The target is small ribosomal subunit protein bS16 from Paraflavitalea: MPVKIRLQRHGSKKRPFYFIVVADARSPRDGKFIQKLGTYNPLTVPATIQLDRQKALDWLHKGAQPTDTVRRILSFKGVLYLKHLLRGVKLGLFDEAAAMVKFQTWHSEHEVHVKKRQEANAKDRRVRRGGVGAPIKRRSEGEAS

The starting design is a 78-residue minibinder: GKEKMEEVIDIYAEAMVKRAERRAKSKKSLKEMKEAVKIFVSLLKNNPTDEVFELFYIFMKKFFGKDKETNERVRRAL

Predicted starting complex, target first:
């Protein structure tokens, strides 16, 4: 039985807000879901993602298939790298301590990169260009409207 | 709080060292693993944000989920 991790649209017209949900692939996009993993608000500055990483990781291990947009969220929040490192330990490529050092290194560099991107986006918005949140949208697909 | 997070970190650090002692193929390999644990624990305690601790705890539950003794110690600490 296919299970998806996808965005469920909420909020009002022109002011989108999303739940990040686990749902049966056959369920309507905005209908019933199995579990809520978090939220995504693209309208805040910076864009706000709340995600239960533990539950997301557990569902990925069970074979849940994220949509492309959710996959980007999982990557940004480090869940995919967590999964990668856990697999490396299981296969014996490195031990647990090395995996955690690798993760801490990634997290530190990632946070610096994210902060720089957020500062650039805030500067663009002060120039009144109608900026787009950077962390989730690689092609600006998630712009509200 | 902070004291409970540090206690949990210490409990899991001990578990990691014990596992490394059982698995190490050489004294050099064991020394390197112990040093990595020390560095990581220091990094965690020096910058103990809720996000960093959450990520650490996810790893520990995956690495030690079947270690009943360690899990019981952690439950008592929380």
């Amino acid at each position: 039985m296919p299970v998806k991790i996808r965005l469920q649209r909420h909020g009002s017209k022109k002011r989108p807000f999303y739940f990040i949900v686990v749902a049966d692939a056959r369920s309507p996009r905005d209908g019933k879901f199995i579990q809520k993993l978090g939220t995504y608000n693209p309208l805040t500055v910076p864009a706000t993602i709340q995600l239960d990483r533990q539950k997301a990781l557990d569902w990925l291990h069970k074979g849940a298939q994220p949509t492309d947009t959710v996959r980007r969220i999982l990557s940004f929040k480090g869940v995919l790298y967590l999964k990668h490192l856990l697999r490396g330990v299981k296969l014996g490529l490195f031990d647990e301590a090395a995996a955690m050092v690798k993760f801490q290194t990634w997290h530190s560099e990632h946070e610096v990169h994210v902060k720089k991107r957020q500062e650039a986006n805030a500067k663009d918005r002060r120039v009144r260009r109608g900026g787009v949140g950077a962390p989730i949208k690689r092609r600006s697909e998630g712009e509200a409207s | 709080g902070k004291e409970k997070m540090e206690e949990v970190i210490d409990i899991y650090a001990e578990a990691m060292v014990k596992r490394a002692e059982r698995r190490a193929k050489s004294k050099k390999s064991l020394k390197e693993m112990k040093e990595a644990v020390k560095i990581f624990v220091s990094l965690l305690k020096n910058n103990p944000t809720d996000e960093v601790f959450e990520l650490f705890y996810i790893f520990m539950k995956k690495f030690f989920g079947k270690d009943k003794e360690t899990n019981e110690r952690v439950r008592r600490a929380l």

The site is mostly helical. Target residues L82, L85, L86, V89, M100 and F103 form a hydrophobic patch, bordered by charged residues such as R53, D58, D95 and E96. The binder lays helix 3 across the patch, touches the stretch from D95 to Q104 with helix 2, and reaches E96 with arginines from helix 1.

The structures and binding effects here are all computed, not measured. Each mutant is ranked against the incumbent, the best design so far.

The predicted verdict on F56V is steady binding. Both phenylalanine and the smaller valine rest against the target's M100 from this helix 3 position, which suggests that the ring is dispensable. The incumbent stays.

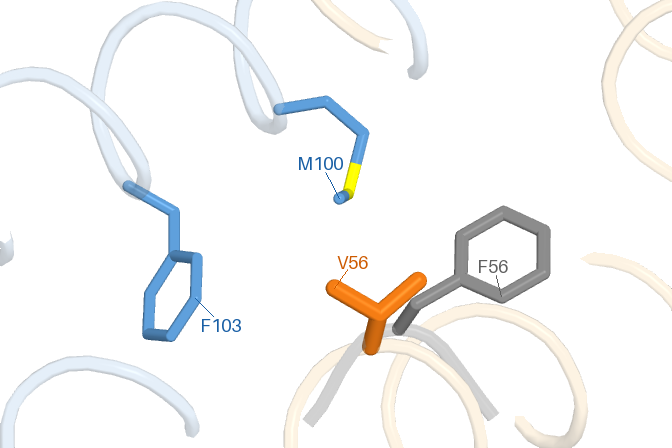
F56V beside target M100 and F103, with the old side chain in gray, the new one in orange and target residues in blue. Throughout, dashed lines are the polar contacts of just the one model drawn; only those that persist from model to model count as bonds in the text.

What M60W does to modelled binding is leave it about as it is. Tryptophan brings more bulk to helix 3 but meets the same target residue as methionine, M100. Small contact shifts elsewhere bring no net benefit, so the edit is dropped.

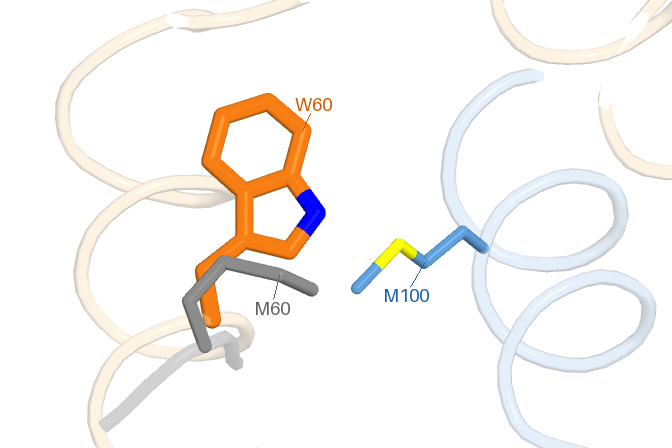
M60W beside target M100.

When E54N enters the incumbent, predicted binding weakens. The helix 3 glutamate lies against the target's R53 and forms a salt bridge with it, which neutral asparagine cannot do. That is the likely cost, though the mutant cannot be placed reliably on the target. E54 stays.

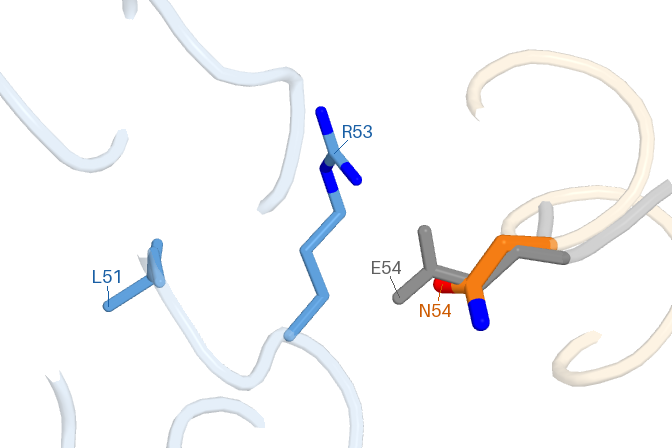
E54N with target L51 and R53.

The F63V mutant's computed affinity increases. The helix 3 phenylalanine touches target L86, V89, E96 and M100, while valine reaches only E96. Elsewhere, the binder's M16, L55 and F59 pick up target E96, G78 and A99 respectively, and F59 leaves F103. Perhaps the smaller side chain lets the helices settle more comfortably. This mutant becomes the incumbent.

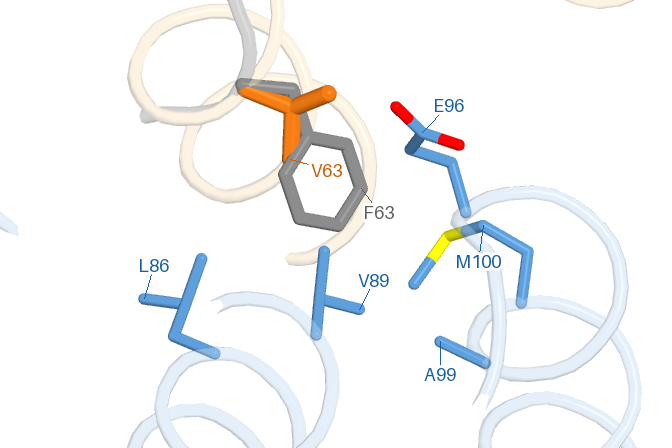
F63V among target L86, V89, E96, A99 and M100.

The L44I mutant is expected to bind more strongly than the incumbent. Leucine and isoleucine both just graze the target's Q104 from helix 2, so the contacts do not explain the gain. The edit is carried forward.

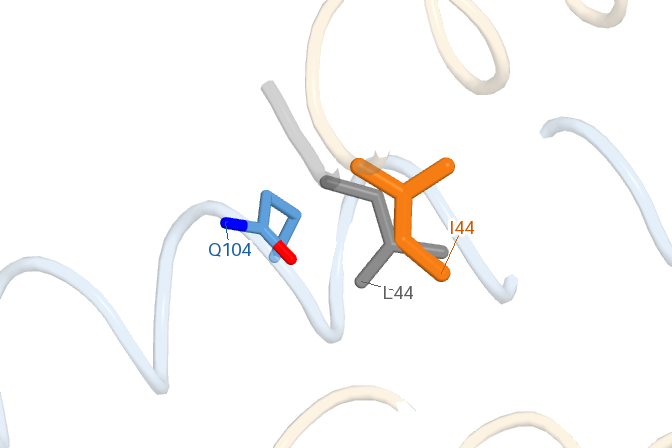
L44I near target Q104.

As a result of F59R, predicted affinity falls sharply. On helix 3, F59 sits in the middle of the patch, against target L82, L85, L86, E96, A99 and M100. The arginine mutant has no dependable bound structure, but burying a charge among those largely nonpolar side chains would probably be costly. The edit is rejected.

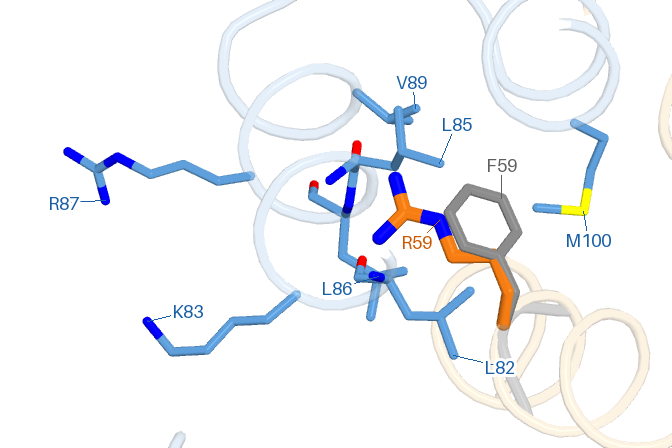
F59R, laid onto the earlier design's pose, with target L82, K83, L85, L86, R87, V89 and M100.

For F40M, the computed verdict is improved binding. Phenylalanine on helix 2 touches the target's M100, and methionine keeps that contact while adding A97. A flexible nonpolar chain may follow this surface better than a rigid ring. M40 joins the incumbent.

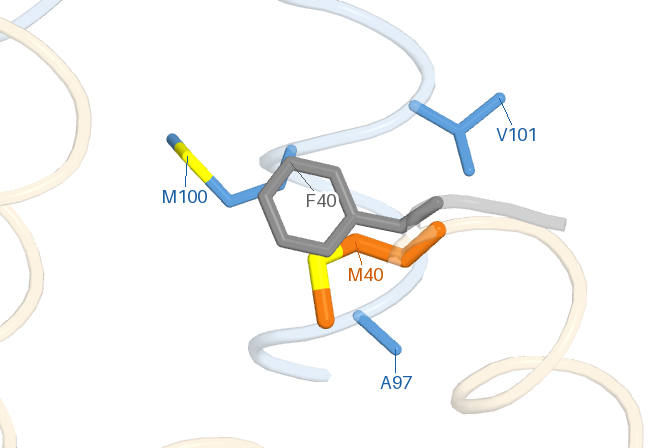
F40M beside target A97, M100 and V101.

What L43S does to predicted binding is weaken it. The helix 2 leucine leans on target V101 and Q104, whereas serine only skims Q104. The short, polar side chain presumably leaves the valine less well covered, and L43 is retained.

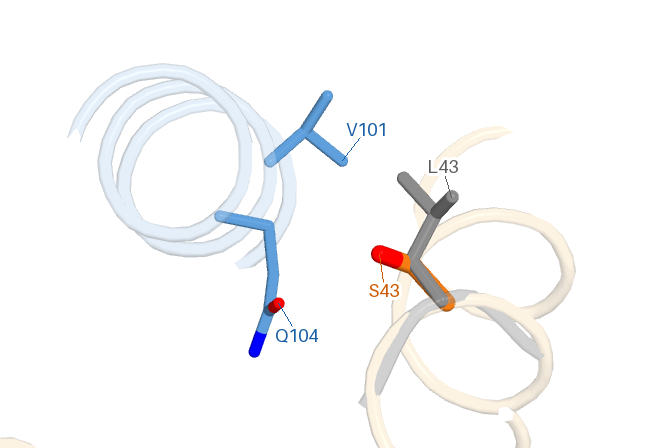
L43S with target V101 and Q104.

When A36N is introduced, modelled binding improves. Alanine hardly reaches the target's A97 from helix 2. Asparagine nestles against A97 and A98 and hydrogen-bonds to D95 in a target loop, while the binder's V37 and I39 gain contacts with A97 and V101 respectively. Either the fuller packing or the hydrogen bond could account for the gain. The edit is kept.

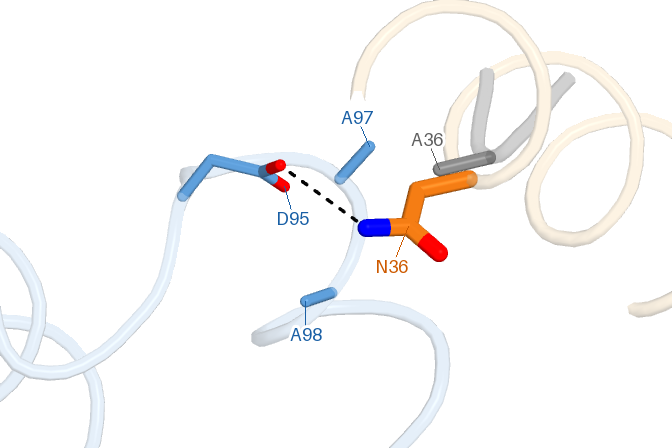
A36N beside target D95, A97 and A98.

The K62V mutant's predicted affinity is maintained. Lysine on helix 3 lies along target L57 and L86 and forms a salt bridge with D58. Valine keeps only L86, while the binder's M60 gains contact with target M100. The salt bridge seems expendable, but with no clear gain the incumbent stands.

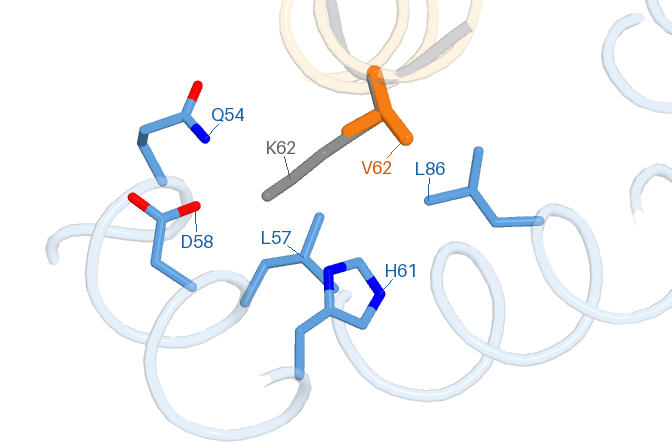
K62V with target Q54, L57, D58, H61 and L86.

The F59H mutant is expected to bind far more weakly than the incumbent. Histidine still meets target L82, L86 and M100 but loses L85, E96 and A99, and the salt bridge from the binder's R23 to E96 also goes. A smaller, more polar ring appears to suit this greasy patch poorly, and the edit is discarded.

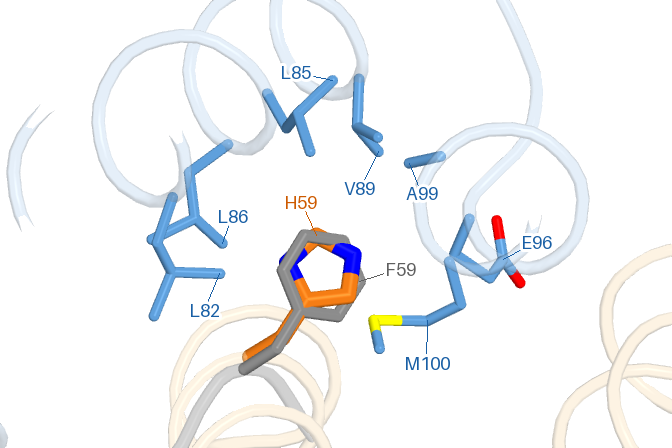
F59H among target L82, L85, L86, V89, E96, A99 and M100.

As a result of F56R, computed affinity drops steeply. Arginine keeps phenylalanine's contact with target M100, adds F103 and hydrogen-bonds to Q104, although the binder's E51 loses its hydrogen bond to target H107. Since valine is tolerated here in the starting design, the likely problem is a charge beside the hydrophobic patch, which extra contacts cannot offset. F56 stays.

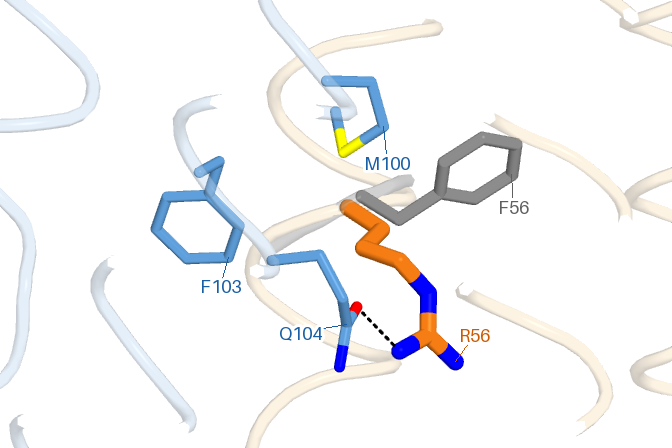
F56R beside target M100, F103 and Q104.

The modelled verdict on N36M is essentially unchanged binding. Methionine gives up the hydrogen bond to target D95, keeps A97 and A98, and reaches V101 as the binder's I39 lets go of it. This suggests that the position benefits from more reach than alanine offers, and that packing can stand in for the hydrogen bond. The incumbent keeps N36.

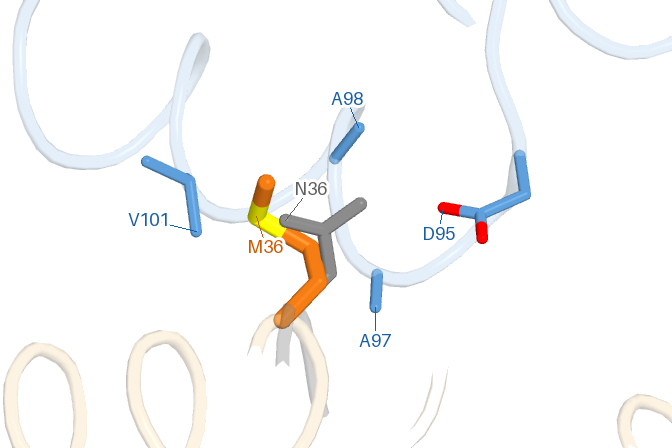
N36M with target D95, A97, A98 and V101.

What F59Y does to computed binding is weaken it. Tyrosine retains most of phenylalanine's contacts and adds a hydrogen bond to the backbone of target E96, but it loses L85. Further along helix 3, E51 and V52 lose contacts with target H107, and E54 lies less closely against R53. Accommodating the hydroxyl may shift the helix. The penalty is milder than for arginine or histidine, but F59 remains.

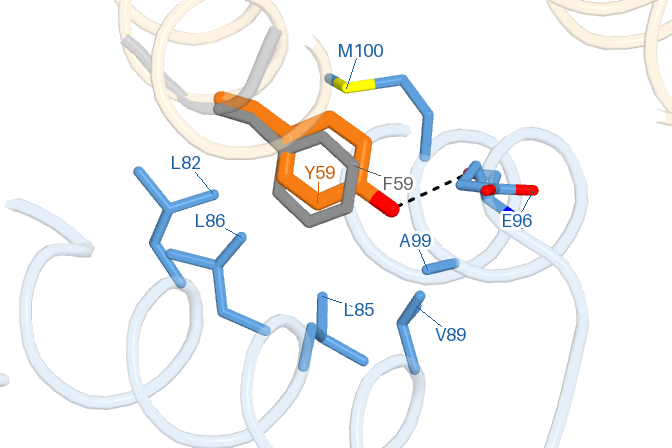
F59Y among target L82, L85, L86, V89, E96, A99 and M100.

When E54V is introduced, predicted binding weakens. Valine scarcely touches the target's R53 and cannot replace glutamate's salt bridge, and the binder's E51 loses its hydrogen bond to target H107. With a polar and a nonpolar replacement both falling short, the negative charge probably matters. The edit is dropped.

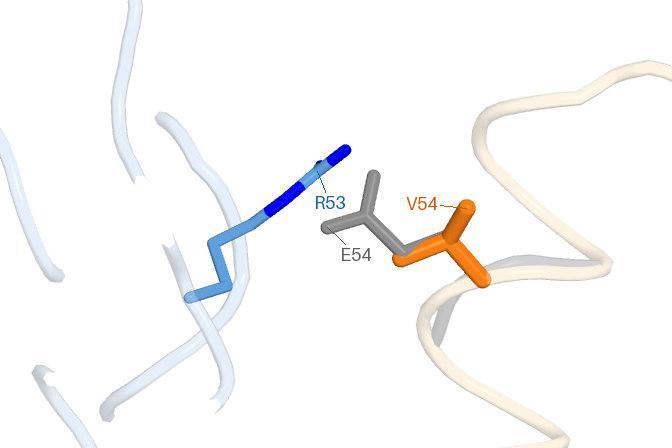
E54V beside target R53.

The E51H mutant's modelled affinity decreases. The helix 3 glutamate forms a salt bridge with target R53 and a hydrogen bond with H107, despite sitting near the like charge of E111. Histidine rests against H107 and hydrogen-bonds to both H107 and E111, but leaves R53. Pairing with the arginine appears to be worth more than relieving the repulsion, and E51 stays.

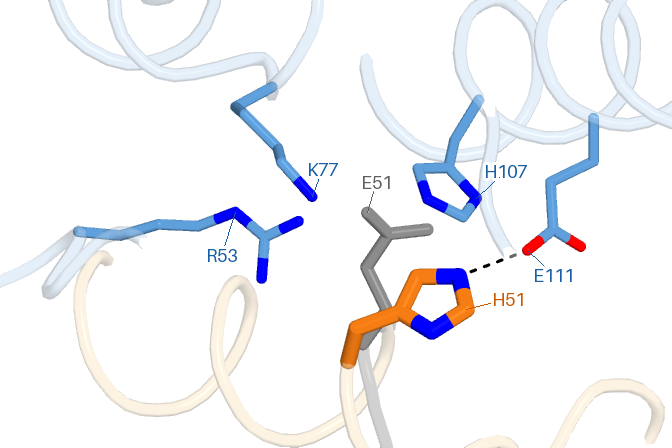
E51H with target R53, K77, H107 and E111.

The best design of the series is A36N/F40M/L44I/F63V, which has a confidently modelled interface and is predicted to bind far better than the start: GKEKMEEVIDIYAEAMVKRAERRAKSKKSLKEMKENVKIMVSLIKNNPTDEVFELFYIFMKKVFGKDKETNERVRRAL

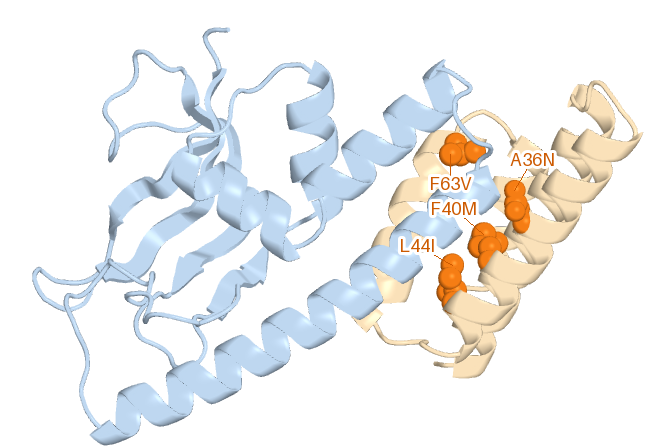
The final complex, with the target in pale blue, the binder in pale orange and the side chains that differ from the start as orange spheres.

The predictions favor a binder whose helix 3 covers the target's hydrophobic patch with nonpolar side chains. Phenylalanine is the best residue tried at binder position 59, position 56 accepts phenylalanine or valine, and position 63 does better with valine than with a bulky ring. At the edge of the patch, glutamates at 51 and 54 are preferred opposite the target's R53, whereas the salt bridge from K62 to target D58 looks optional.

On helix 2, the predictions favor side chains that reach the target's surface from A97 to V101: asparagine or methionine at 36, methionine at 40 and leucine at 43. Isoleucine at 44 also helps, for reasons that are unclear. The things to avoid are added polarity at 59, arginine at 56, a small polar residue at 43 and the loss of either acid facing R53, even when the replacement offers a new hydrogen bond.